Q: The target is a response regulator transcription factor from Pseudomonadota.

Target sequence: MQPTLQAAPSAPAHSAAEGLLSQRERQVLRLLANGMSNKELSRKLFISENTVESHLRRINGKLGAKNRTQAVTRAREWGLV

Starting binder sequence: SSSSRDRDRRRFLRYLKEKFKGDLRAAIAEMRDVLREHEADFAEDAGDDEDRADYRDELAIARAVLRDLIREAAQ

Structure prediction before any mutation:
């Protein structure tokens, strides 16, 4: 079968990626997509900037993204945000 | 470091007081919710040692902020 999974149904990969993200990780990803800096995230979530960076590393790993920009791009492409 | 945590604590206290316009009861309620969320995140993510250290740091800072708010409100 050809990978027609990518028709509308990138959803299966989208659902798998969404299932890998914790509630906090989804929250962080949404705030990143809205343009929040690490400092703004730190303030809003009441966590250190170092912890924000750790969350971003985990999100990048789970999304296969190399950096914040790619993570946000992938999130938008996949409807996660 | 403990000085980094103190700086974060002071920053969060200032932010909360600005957000709630000095209403310490509202700030306390917010921080109780924040602490509950941190605890739930820790319980959900049992994975990495780095993650556990981060969650402990988050809990320590949130607890210190809440303690300071309660102390101030009792004054």
């Amino acid at each position: 079968m050809q990978p027609t999974l990518q028709a509308a149904p990138s959803a299966p990969a989208h659902s798998a990626a969404e299932g890998l993200l914790s509630q906090r990780e989804r929250q962080v990803l949404r705030l990143l997509a809205n343009g929040m800096s690490n400092k703004e995230l730190s303030r809003k979530l009441f966590i250190s900037e170092n912890t924000v960076e750790s969350h971003l590393r985990r999100i990048n790993g789970k999304l296969g993204a190399k950096n914040r920009t790619q993570a946000v791009t992938r999130a938008r492409e996949w409807g996660l945000v | 470091s403990s000085s980094s945590r103190d700086r974060d604590r002071r920053r969060f206290l200032r932010y909360l007081k600005e957000k709630f316009k000095g209403d310490l009861r509202a700030a306390i309620a917010e921080m109780r919710d924040v602490l509950r969320e941190h605890e739930a995140d820790f319980a959900e993510d049992a994975g990495d040692d780095e993650d556990r250290a981060d969650y402990r740091d988050e809990l320590a800072i949130a607890r210190a902020v809440l303690r300071d708010l309660i102390r101030e409100a009792a004054q």

A: All structures and binding effects here are computational predictions, with no experimental measurements behind them.

Q: What does Met31Leu, in the binder's second helix, do in the first round?

A: It is predicted to bind worse than the starting design. Met31 rests against the target's Phe46, and the shorter, branched leucine may not reach that ring as well. The variant cannot be placed reliably on the target, so its new contacts are unknown.

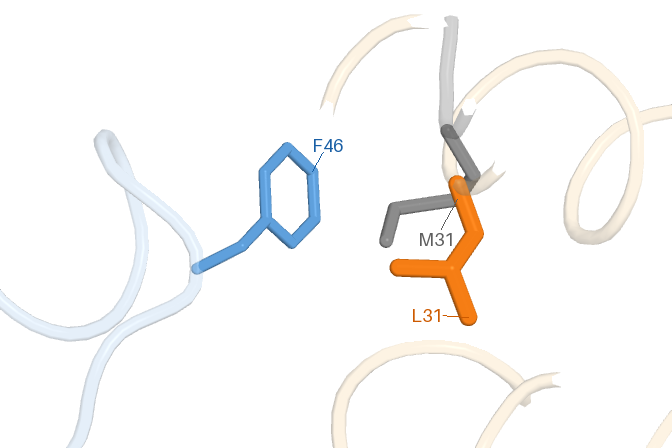
Met31Leu beside target Phe46, with the old side chain in gray, the new one in orange and target residues in blue. Here and below, any dashes link polar atoms that lie close in one sampled model; some don't hold up in repeat predictions, and the text doesn't count them.

Q: What about Val34Met, one turn along the same helix?

A: Predicted affinity decreases sharply. Val34 also lies against the target's Phe46, and with methionine no dependable arrangement of the complex emerges. The longer side chain may crowd a spot that suits compact valine.

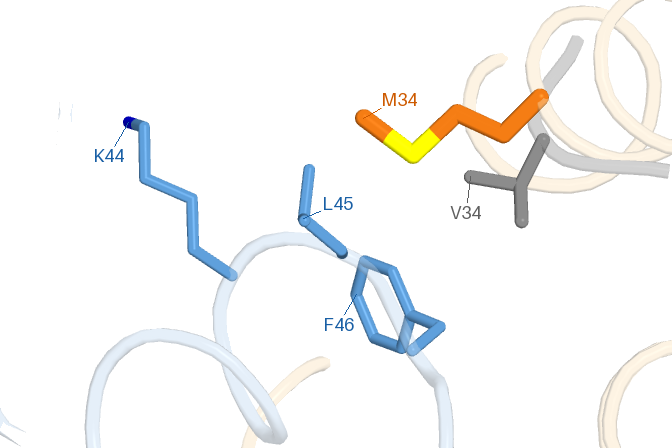
Val34Met laid onto the earlier design's pose, with target Lys44, Leu45 and Phe46.

Q: How does Tyr55Phe in the third helix fare?

A: It ranks lower than the starting design. Tyr55 sits against the target's His55 and hydrogen-bonds to its Arg58. Phenylalanine keeps the ring but lacks the hydroxyl, which suggests that this polar group matters, although the variant's geometry is uncertain.

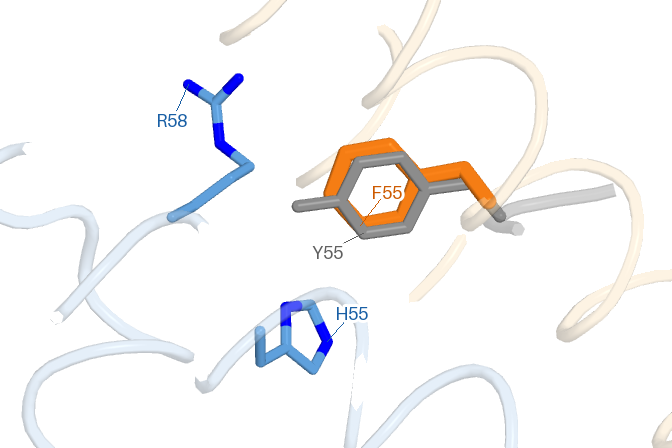
Tyr55Phe with target His55 and Arg58.

Q: And Leu16Asp, in the first helix?

A: The modelled interaction gets weaker. Leu16 is another hydrophobic partner of the target's Phe46, and a carboxylate is probably a poor substitute against that ring. Where the aspartate ends up is unresolved.

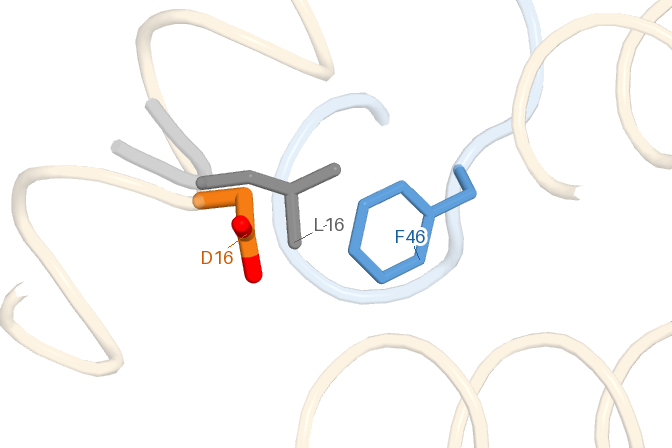
Leu16Asp next to target Phe46.

Q: What happens with Leu16Phe at the same position?

A: This too is expected to reduce affinity, and again there is no trustworthy placement. Since a charged residue and a bulkier hydrophobic one both fall short, leucine's size and shape may matter beside the target's Phe46. The starting design remains the running best.

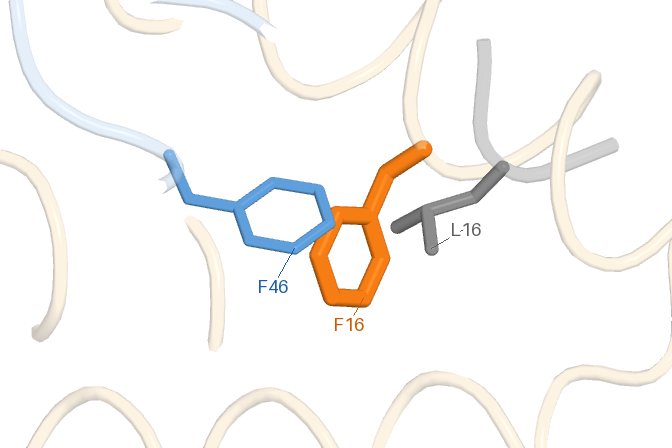
Leu16Phe next to target Phe46.

Q: What does the neighbouring edit Tyr15Asp do?

A: It is predicted to bind better and becomes the running best. Tyr15 leans on the target's Arg43 and Phe46, whereas aspartate only grazes them. Elsewhere, binder Asp45 gains a salt bridge to target Lys62, and binder Glu58 trades its hydrogen bond to target His55 for bonds to the side chain and backbone of target Ser48. Binder Met31 loses contact with Phe46. The benefit may come from this wider resettling, or from placing an acid near Arg43.

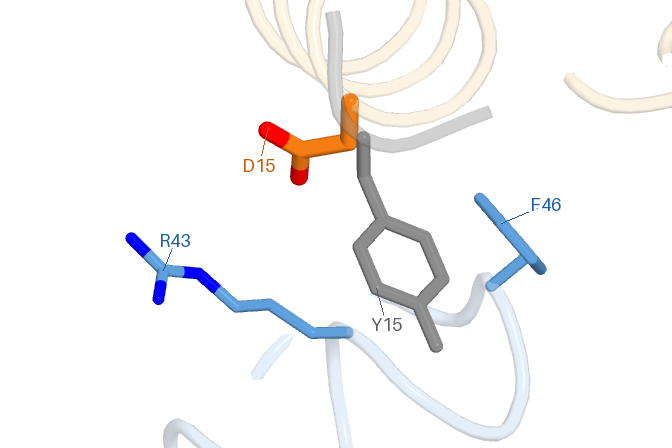
Tyr15Asp with target Arg43 and Phe46.

Q: On that background, what about Asp54Leu in the third helix?

A: Predicted affinity increases, and the edit is kept. Asp54 hydrogen-bonds to the target's Ser54, while leucine only brushes the target's Asn50, Thr51 and Ser54. Binder Asp51 takes over the bond to Ser54, and binder Asp45 loses contact with target Ser22. Leucine's own contacts explain little, but it favors a helix more than aspartate does, which may help.

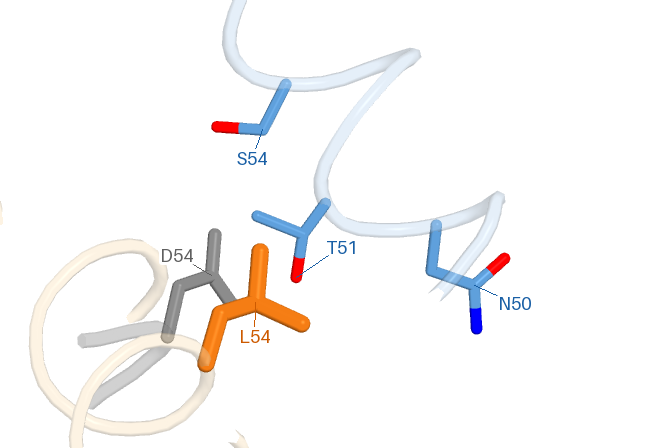
Asp54Leu with target Asn50, Thr51 and Ser54.

Q: How does Asp51Ser, a turn earlier, compare with the running best?

A: It ranks lower. Asp51 has the hydrogen bond to target Ser54 and a salt bridge to target Arg58, whereas serine makes only a hydrogen bond to Arg58. Binder Glu37 also loses its salt bridge to target Arg24, and binder Glu44 its bond to the backbone of target Gln23. Serine seems to offer too little in exchange.

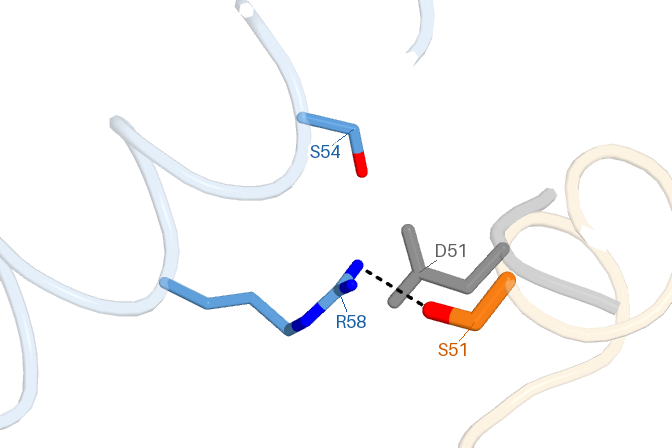
Asp51Ser with target Ser54 and Arg58.

Q: And Asp51Leu?

A: The modelled interaction gets stronger, making this the running best. Leucine gives up aspartate's polar bonds and settles against the target's His55 and Arg58. Binder Asp48 now contacts Arg58 and forms a salt bridge with it, and binder Asp15 rests on target Arg43, though binder Glu44 lets go of target Ser22 and Gln23. A histidine ring and an arginine's carbon chain both offer surface for a hydrophobic residue, so leucine plausibly covers them while Asp48 pairs with the charge.

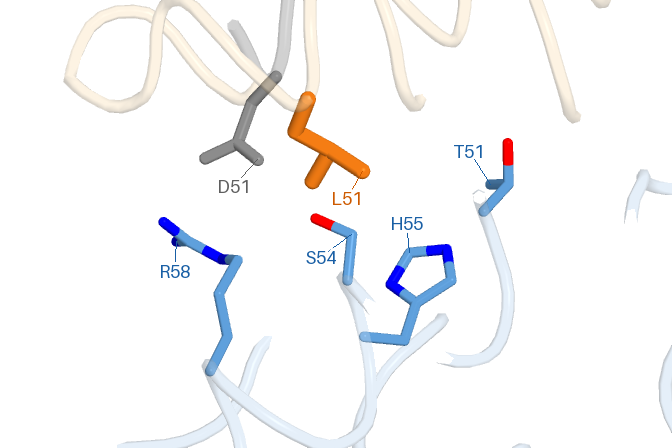
Asp51Leu with target Thr51, Ser54, His55 and Arg58.

Q: What is the effect of Glu58Tyr, further along the third helix?

A: It is predicted to bind far worse. Glu58 fits against the target's Ile47, Ser48 and Thr51, hydrogen-bonding to both hydroxyls and to the Ser48 backbone. The tyrosine variant has no reliable bound position. A bulky ring with a single hydroxyl probably cannot reproduce the carboxylate's network.

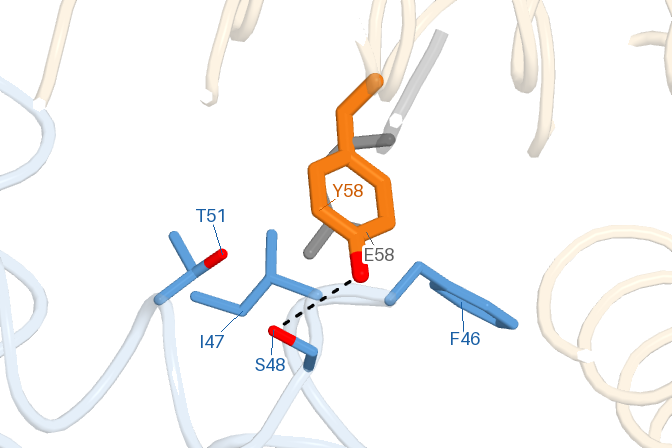
Glu58Tyr with target Phe46, Ile47, Ser48 and Thr51.

Q: What does the charge reversal Glu50Lys do, near the start of that helix?

A: Predicted affinity is about unchanged, and the running best keeps Glu50. A salt bridge with the target's Arg57 gives way to two positive charges close together. The contacts do not explain why this costs so little, though flexible side chains in water can often tolerate such a pairing.

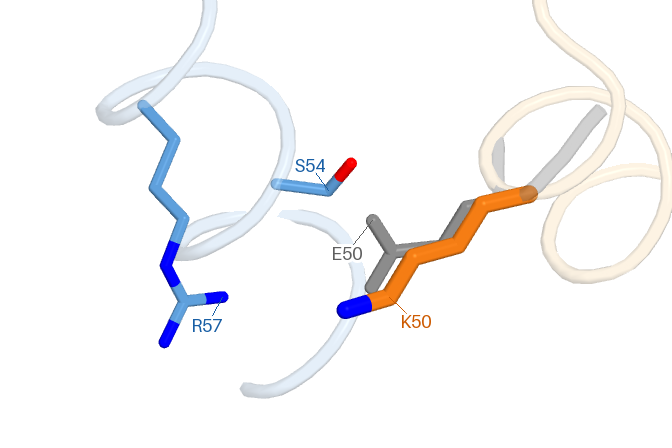
Glu50Lys with target Ser54 and Arg57.

Q: How does the round with Asp45Ser in the second helix turn out?

A: The edit is expected to enhance affinity and is carried forward. By now Asp45 only skims the target's Arg58, and serine has no lasting target contact. Binder Glu50 gains a salt bridge to Arg58. Meanwhile binder Asp15 loses a salt bridge to target Arg43, binder Asp48 its close fit against Arg58, and binder Tyr55 a hydrogen bond to target Arg24. These changes give no clear explanation, although thinning a crowded patch of binder acids might help.

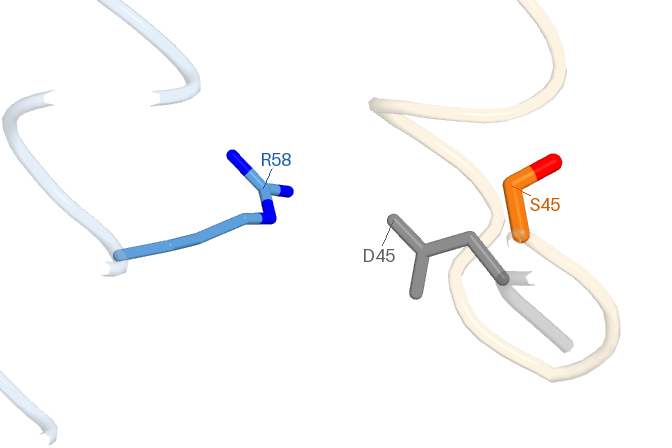
Asp45Ser with target Arg58.

Q: Back in the first helix, what about Phe12Asn?

A: It ranks about level with the running best, so Phe12 stays. Phenylalanine touches the target's Phe46 and Ile47, while asparagine keeps only Phe46. Binder Asp15 shifts from resting on target Arg43 to forming a salt bridge with it, which may offset the loss.

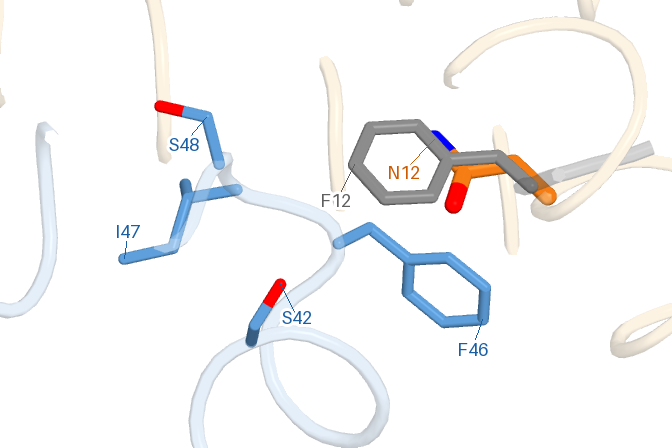
Phe12Asn with target Ser42, Phe46, Ile47 and Ser48.

Q: And Arg11Phe, next to it?

A: Predicted affinity decreases. Arg11 hydrogen-bonds to the target's Ser42, whereas phenylalanine lies against the target's Arg43. Binder Asp15 gains a salt bridge to Arg43 and binder Glu30 meets target Phe46, but these additions apparently fail to make up for arginine's bond or charge.

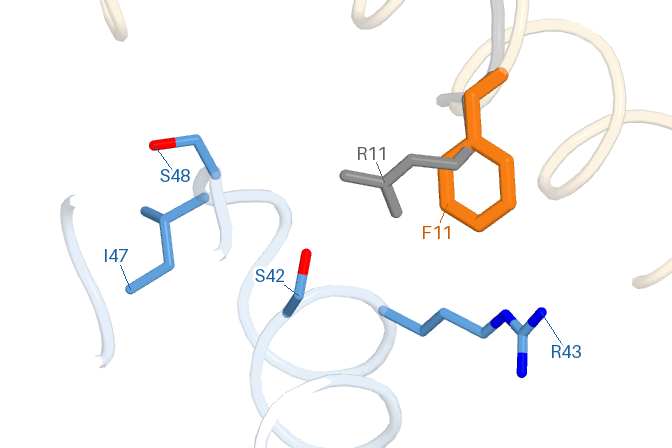
Arg11Phe with target Ser42, Arg43, Ile47 and Ser48.

Q: What does Tyr55Phe do on the present running best?

A: The modelled interaction gets much weaker. Tyr55 now nestles against the target's Ile47, Thr51 and His55 and hydrogen-bonds to that histidine. Phenylalanine contacts target Ser54 instead. Salt bridges also vanish between binder Glu37 and target Arg24, and between binder Glu50 and target Arg57 and Arg58. Removing the hydroxyl is unfavorable on both backgrounds, so it probably helps hold the ring in place.

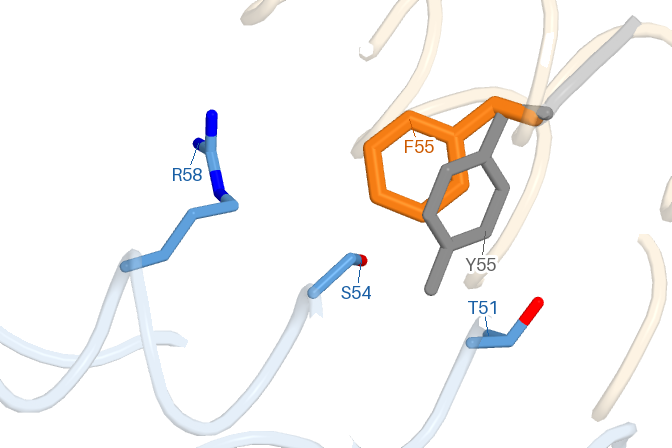
Tyr55Phe, with the old binder laid onto the new pose, beside target Thr51, Ser54 and Arg58.

Q: How does Leu51Asn fare?

A: It ranks far lower. Leu51 covers the target's His55 and Arg58, while asparagine hardly reaches His55. The two side chains are similar in size, which points to leucine's hydrophobic character as the useful feature.

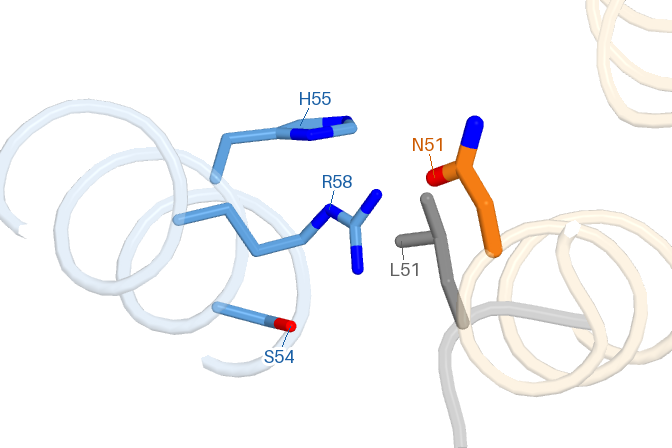
Leu51Asn with target Ser54, His55 and Arg58.

Q: What about Leu51Asp, which restores the starting residue?

A: It is expected to reduce affinity greatly. In place of leucine's nonpolar contacts, aspartate hydrogen-bonds to target Ser54 and forms salt bridges with target Arg57 and Arg58. Binder Asp48 and Glu50 lose their own bridges to that arginine pair, though binder Asp15 gains one to target Arg43. The new acid seems to compete with its neighbours for the same partners, so Leu51 stays.

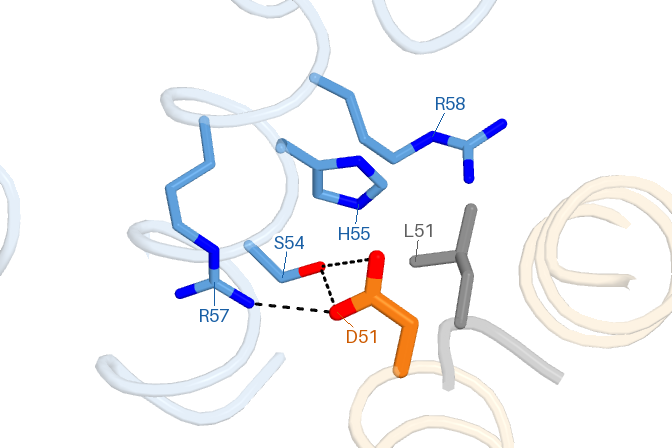
Leu51Asp with target Ser54, His55, Arg57 and Arg58.

Q: What happens with Asp15Asn in the first helix?

A: The modelled interaction is essentially unchanged, and Asp15 is retained. Both residues lie against the target's Arg43, and asparagine adds a hydrogen bond to it. A negative charge therefore seems unnecessary here, and the earlier gain may owe more to replacing tyrosine with something small and polar.

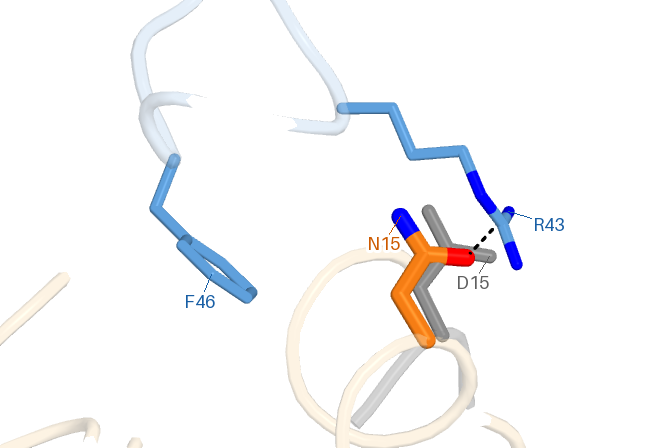
Asp15Asn with target Arg43 and Phe46.

Q: Which design is best overall?

A: The one carrying Tyr15Asp + Asp45Ser + Asp51Leu + Asp54Leu. It is predicted to bind far better than the starting design, and its interface is modelled with confidence.

Final binder sequence: SSSSRDRDRRRFLRDLKEKFKGDLRAAIAEMRDVLREHEADFAESAGDDELRALYRDELAIARAVLRDLIREAAQ

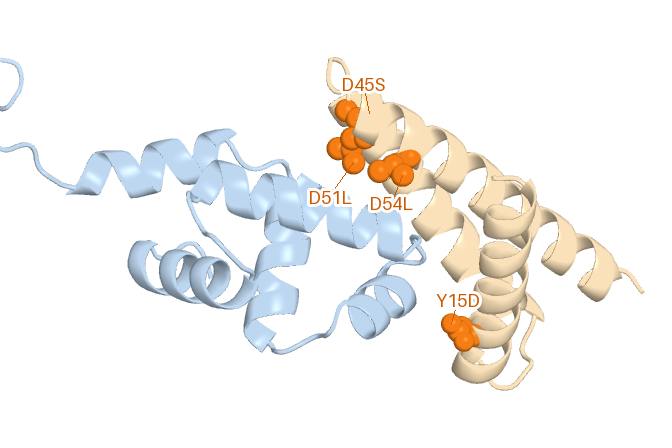
The whole final complex, with the target in pale blue, the binder in pale orange and the side chains that differ from the start as orange spheres.

Q: What does this target want from a binder?

A: In the binder's third helix, the predictions favor hydrophobic leucine at 51 against target His55 and Arg58, tyrosine at 55 bonding to that histidine, and glutamate at 58 bonding to target Ser48 and Thr51. Around the target's Phe46, they favor keeping the binder's aliphatic Leu16 and Val34, while binder Arg11 reaches target Ser42. They also prefer a small polar residue at binder position 15, and serine at 45 and leucine at 54 over aspartates.

Other contacts complete the modelled interface. Binder His38 bonds to the backbone of target Phe46, binder Glu37 and Asp41 pair with target Arg24, and binder Asp48 pairs with target Arg58, though no round tests these directly. Binder positions 12 and 50 tolerate the replacements tried.

The predictions argue against methionine at binder position 34, leucine at 31, an acid or a ring at 16, and the aromatic replacements at 11 and 58. They also disfavor removing the hydroxyl at 55 or putting a small polar residue at 51, even one that forms salt bridges of its own.